# Editing a minibinder against a Mesorhizobium DUF1653 protein

The starting design is an 81-residue minibinder that rests two of its helices against a DUF1653 domain-containing protein from an unclassified Mesorhizobium. All structures and binding effects here are computed, not measured.

Target sequence: MINRHLFHPDGRPVKVGDEVTSFRGEKYIVTGWEKTGRNRVYVRYPDETMSTEYFVSVFDLSWDSPPHA

Starting design: QSKNEIDQKELKEIKKILIWLKIAVKKEVKDKEIKRRLLRAIKKLRFLAKIARSRSEFIPIIFYESEVLRHYKKAVAAENQ

The two are predicted to dock like this:
Amino acid sequence: MINRHLFHPDGRPVKVGDEVTSFRGEKYIVTGWEKTGRNRVYVRYPDETMSTEYFVSVFDLSWDSPPHA
Amino acid sequence: QSKNEIDQKELKEIKKILIWLKIAVKKEVKDKEIKRRLLRAIKKLRFLAKIARSRSEFIPIIFYESEVLRHYKKAVAAENQ
């Protein structure tokens, strides 16, 4: 699949602007995600404009929707 | 997969990324102090990736790899000014 979707642990689709929390409890804002097979989500601190890329597991996110909620 | 197990696909990915990041830092970062710090961090992360036995040990590794990557990009960008 070329256009993958990213999902929160509760099964909600991730959207640009969503708040995610790192393993350290720090809050970040989603600015995008890699759609071409790299295991990366793009995030920024709420008061910054510059994005950083992380493995999605840092924020407990996943690429596949759970088949059952 | 249990909540505390390491995702083996991610483990394989991070090990490969750390090798390529080491090579990139050696090749492209000119500032000797920044280069030394980045290579030290990469060496530590590669070692930790070899010995990690749980998800709780693994997650910091993939977090700090992104921090090293960010500093590498910043260093290379600064050198191209």

Binder helix 1 gathers E10, E13, I14 and I17 around the target's F55, an aromatic residue on a strand. Helix 3 covers more ground: its F63 lies against target F23, R24, Y54 and V58, while polar side chains nearby supply hydrogen bonds and salt bridges. Each step edits the working design, the best binder so far.

1. What does F63L do in the middle of helix 3? Predicted binding is far weaker. Leucine is still hydrophobic, but lacks the broad ring that lies against target F23, R24, Y54 and V58, so it may fill that space poorly. The variant has no reliable modelled position on the target, and F63 stays.

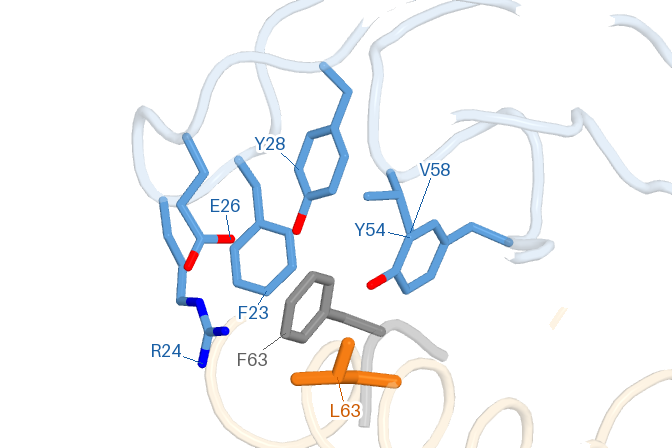
F63L beside target F23, R24, Y54 and V58, with the old side chain gray, the new one orange and target residues blue. Throughout, dashed lines are the polar contacts of just the one model drawn; only those that persist from model to model count as bonds in the text.

2. How does R55Q/S66Y fare? The pair underperforms badly in silico. Binder R55 forms a salt bridge with target D60, while S66 hydrogen-bonds to target R40 and the E53 backbone and touches Y54. Glutamine removes a charge and tyrosine may crowd a tight spot, but with no trustworthy complex, the blame cannot be divided.

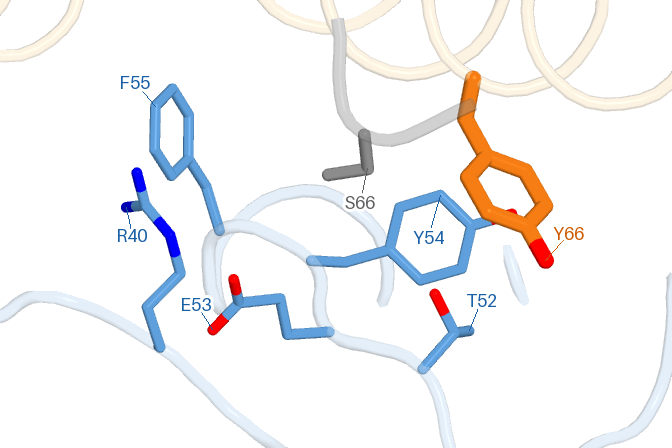
S66Y with target R40, E53, Y54 and F55.

3. What happens when I17E puts a charge on helix 1? The predicted effect is negative. Isoleucine's contact with target F55 gives way to a salt bridge with target R40, and the new carboxylate lies near the target's negative E53. Here the added attraction apparently fails to repay the lost packing and the repulsion.

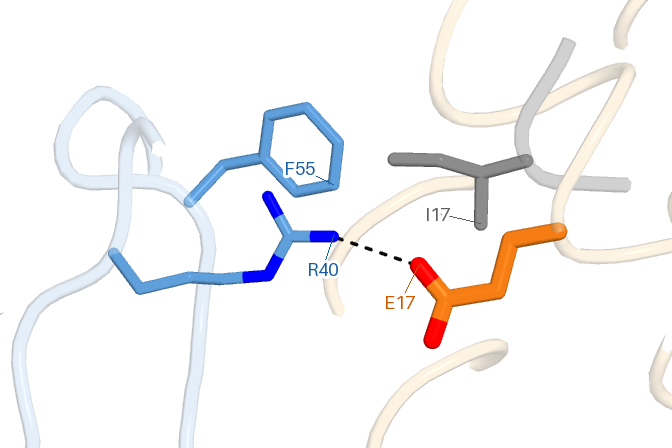
I17E with target R40 and F55.

4. What comes of shortening an acid with E10D? Predicted binding is stronger, and the edit enters the working design. Aspartate keeps the hydrogen bond to target N39 and the contact with F55, but loses the bond to S57. Elsewhere, binder E13 replaces E65 as the partner of target R40, and binder E67 gains packing and a hydrogen bond with target Y45. The benefit may come from this wider adjustment.

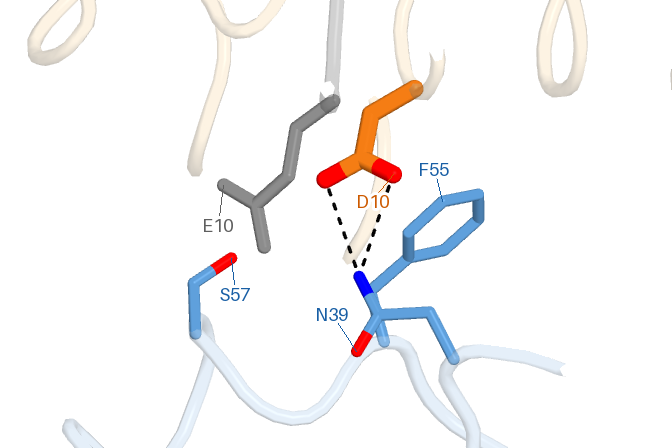
E10D with target N39, F55 and S57.

5. How do two methionines, F63M/R70M, compare? They are far inferior by the score, with no dependable placement on the target. The edits remove both the F63 ring and an arginine that lies against target Y45 and T52 and pairs with E48. Flexible, neutral methionine offers neither a flat face nor a charge, so either loss could matter.

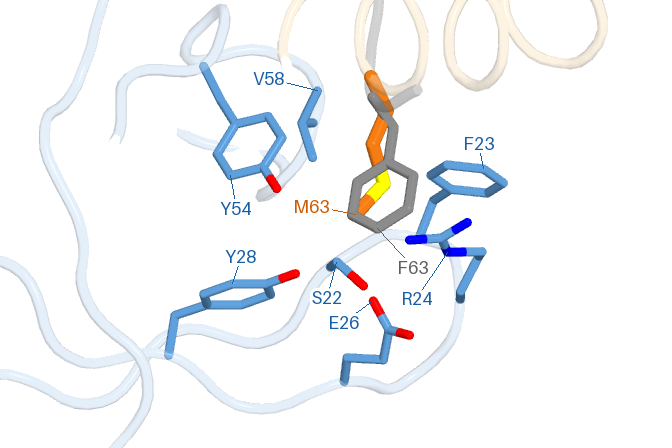
F63M with target F23, R24, Y54 and V58.

6. What is the effect of I62V/S66Y? It is expected to hurt greatly, and the binding arrangement becomes uncertain. Valine trims a side chain touching target F55 and V58, while tyrosine replaces the serine bonded to the target's E53 backbone. S66Y has now appeared in two poor variants, which suggests limited room there, although neither isolates it.

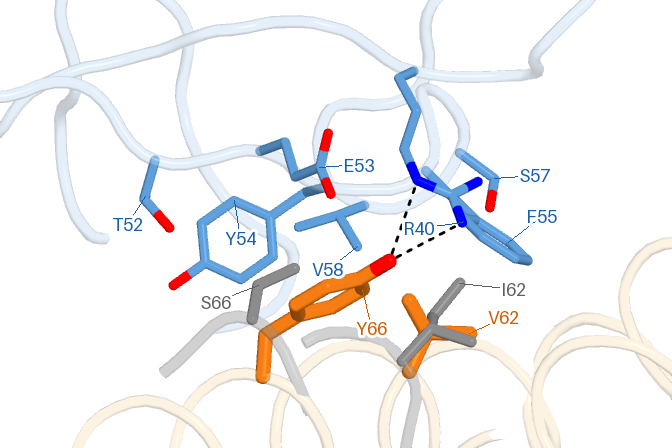
I62V/S66Y with target E53, Y54, F55 and V58.

7. Where does the shorter acid of I17D land? It underperforms the working design in silico. Aspartate also trades contact with target F55 for a salt bridge to R40. In addition, binder E67 loses its hold on target Y45, and binder L69 leaves target T52. In this setting, the cost seems to spread to helix 3.

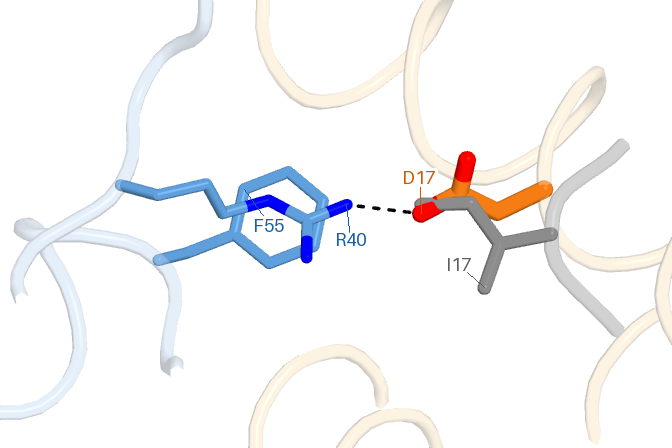
I17D with target R40 and F55.

8. What about R55K/E67D, which preserves both charges? The predicted effect is strongly negative. Binder R55 only grazes target S57 and D60, whereas E67 hydrogen-bonds to target Y45 and Y54. Aspartate may be too short to reach those tyrosines, though a double edit without a credible complex cannot confirm that.

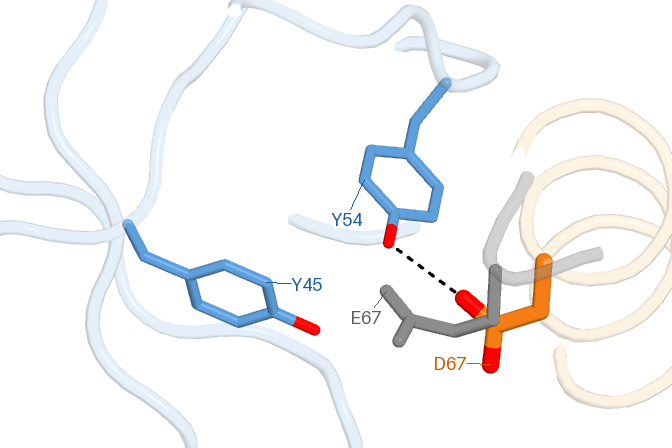
E67D with target Y45 and Y54.

9. How does the design respond to F63Y/K74E? Predicted binding is much weaker, and no clear docking emerges. Tyrosine adds a hydroxyl to a closely surrounded ring. Glutamate reverses the charge of a lysine that pairs with target E48 and touches M50. Crowding, repulsion or both could be responsible.

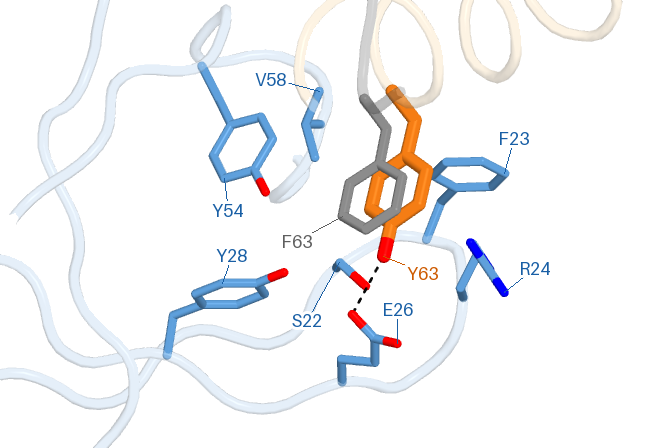
F63Y with target F23, R24, Y54 and V58.

10. What follows from D10N/K74R? The variant is far inferior by the score and cannot be placed reliably. Asparagine could in principle keep the hydrogen bond to target N39, and arginine the salt bridge to target E48. The old contacts do not explain so large a drop.

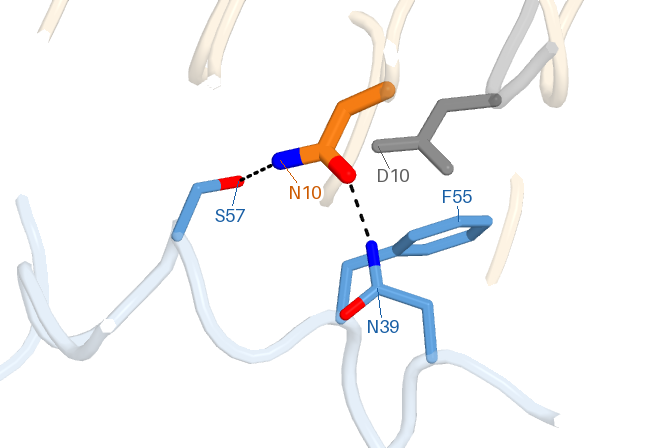
D10N with target N39, F55 and S57.

11. What do the larger, neutral side chains of D10M/E13Y bring? They are expected to hurt severely, leaving the binder's position in doubt. Both original acids touch target F55, with D10 also bonding to target N39 and E13 pairing with target R40. Extra hydrophobic surface probably cannot replace those polar links.

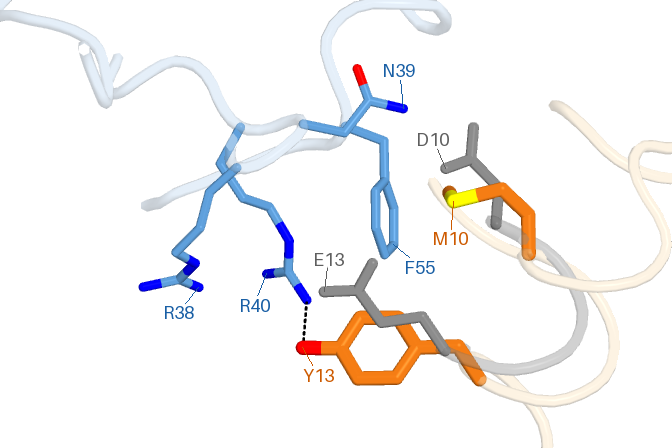
D10M/E13Y with target R38, N39, R40 and F55.

12. How does I14L/W20R turn out? It outperforms the working design in silico, and both edits are carried forward. Leucine rests against target F55 as isoleucine does, and neither tryptophan nor arginine at binder position 20 makes a lasting target contact. A better fit or a more polar surface might contribute, but the contacts reveal no cause.

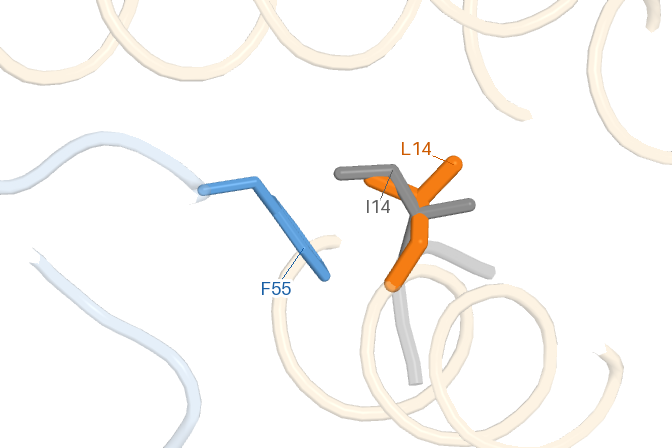
I14L with target F55.

13. What if I17D/I62K replaces two isoleucines with charged residues? The predicted effect is positive, so both join the working design. D17 forms salt bridges with target R38 and R40, despite lying near E53. K62 gives up contact with target V58, but stays against F55 and hydrogen-bonds to S57, a combination suited to lysine's long stem and polar tip. Binder E13 gains a bond to the target's N39 backbone, while binder I59 leaves target S57. Since I17D alone hurts in step 7, its value may depend on its neighbors, or I62K may outweigh its cost.

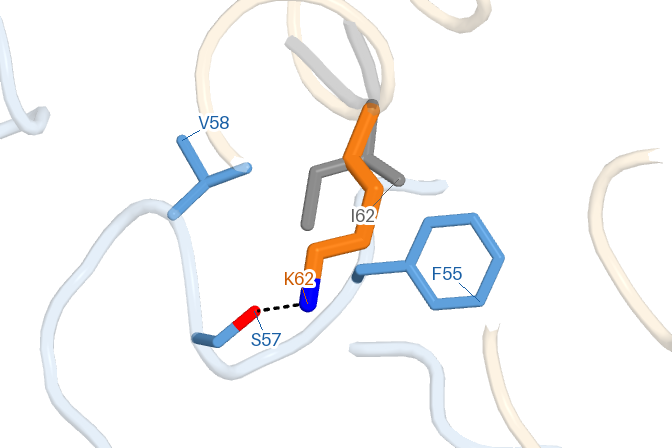
I62K with target F55, S57 and V58.

14. What difference does L14N make? Predicted binding becomes far weaker, with no convincing bound arrangement. Asparagine is close to leucine in size but ends in a polar amide. Both isoleucine and leucine sit against target F55 from here, suggesting that this spot needs a hydrocarbon side chain.

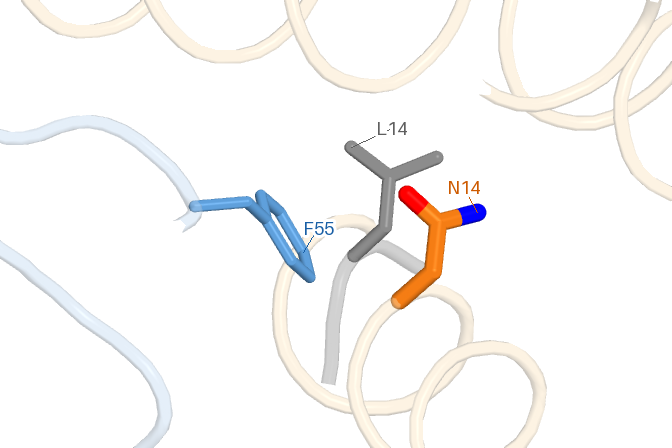
L14N with target F55.

15. How does D17E/R70E rank? It underperforms by a wide margin in silico, and its placement is unresolved. The first edit lengthens the acid paired with target R38 and R40. The second removes an arginine lying along target Y45, M50 and T52, and could turn attraction to target E48 into repulsion.

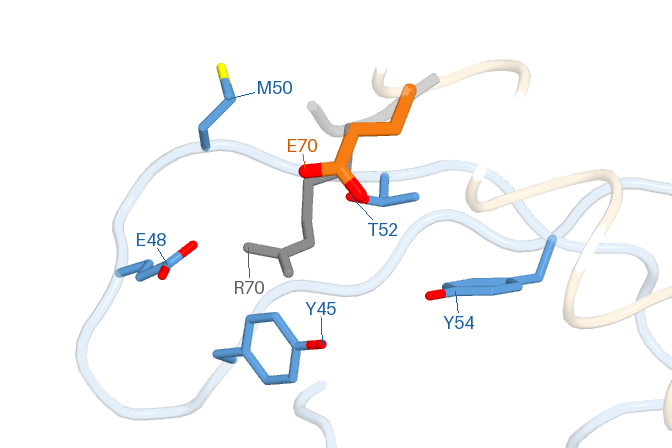
R70E with target Y45, E48, M50 and T52.

16. What happens when R70W/K74L swaps two positive charges for hydrophobic groups? The predicted effect is large and negative. Both salt bridges to target E48 disappear. Tryptophan keeps contact with target M50 and T52 but loses Y45, and leucine only brushes M50. On helix 1, D10 loses target F55, while E13 and D17 lose target R38. The paired charges may help seat the whole binder.

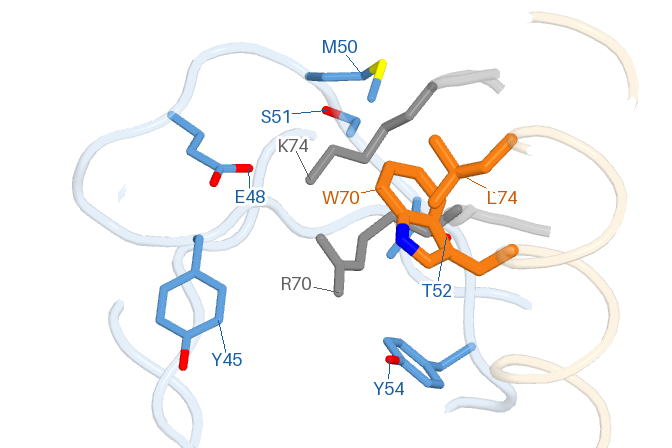
R70W/K74L with target Y45, E48, M50 and T52.

17. Where does F63H/L69E stand? It is far inferior by the score, with no well-defined complex. Histidine offers a smaller, more polar ring to the patch around target F23 and Y54. Glutamate replaces a leucine touching target T52 and E53, where it could meet a like charge. Either edit might account for the loss.

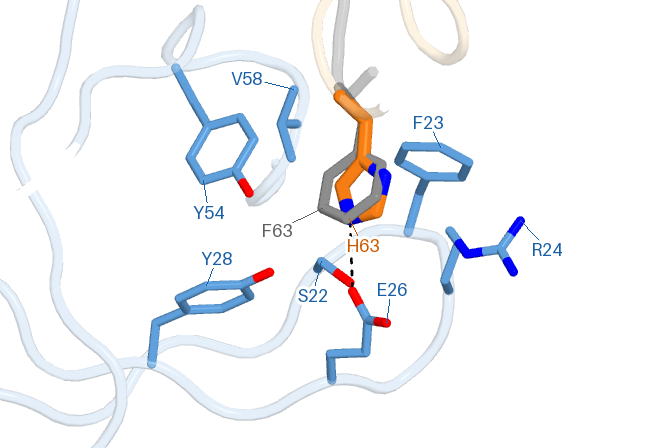
F63H with target F23, R24, Y54 and V58.

18. What does P60K do to the helix 3 interface? It is expected to hurt a great deal. Proline is often unwelcome in helices, but here its compact ring rests on target F23. A long, charged lysine may spoil that fit or alter the local helix shape, though the modelled complex is too uncertain to tell.

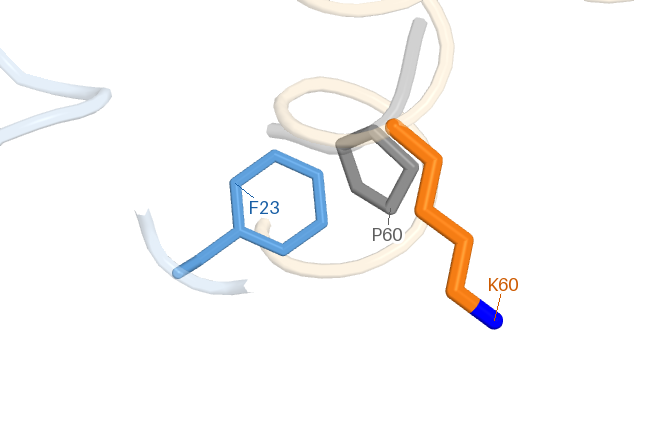
P60K with target F23.

19. How does L14W/K62I perform? Predicted binding is much weaker, without a dependable docked structure. Both binder positions touch target F55. Tryptophan may be too bulky there, and isoleucine cannot make lysine's hydrogen bond to target S57. Earlier working designs accommodate I62, which casts suspicion on tryptophan, but those designs also lack D17.

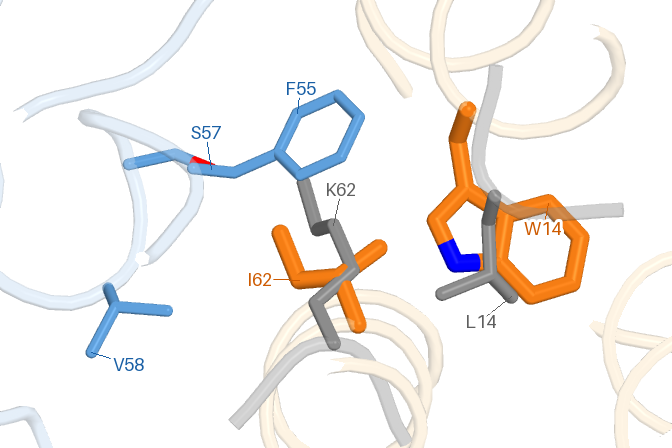
L14W/K62I with target F55, S57 and V58.

The best design is the one from step 13, carrying E10D/I14L/I17D/W20R/I62K. Its predicted binding is far stronger than the starting design's, and its interface is modelled with confidence.

Final design: QSKNEIDQKDLKELKKDLIRLKIAVKKEVKDKEIKRRLLRAIKKLRFLAKIARSRSEFIPIKFYESEVLRHYKKAVAAENQ

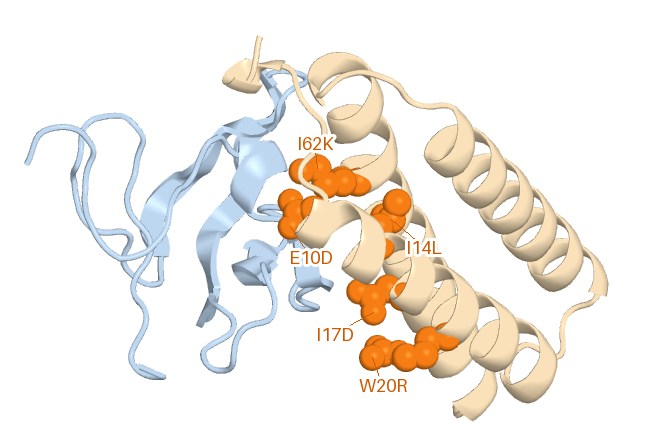
The whole final complex, with the target pale blue, the binder pale orange and side chains that differ from the start as orange spheres.

On helix 3, the predictions favor phenylalanine at binder position 63, against target F23, R24, Y54 and V58, with proline at 60 beside target F23. Single edits support both choices. Paired edits suggest, less directly, keeping a small serine at 66, a glutamate at 67 to reach target Y45 and Y54, leucine at 69, and positive side chains at 70 and 74 facing target E48.

Around target F55, the predictions favor a medium-sized aliphatic residue at binder position 14, flanked by acids at 10 and 13 that engage target R38, N39 and R40, with aspartate preferred at 10. Aspartate at 17 is part of an improvement only alongside lysine at 62. The changes to avoid are an acid introduced alone at 17, polar or very bulky residues at 14, bulk at 66, replacements for P60 or F63, and loss of the positive charges beside target E48.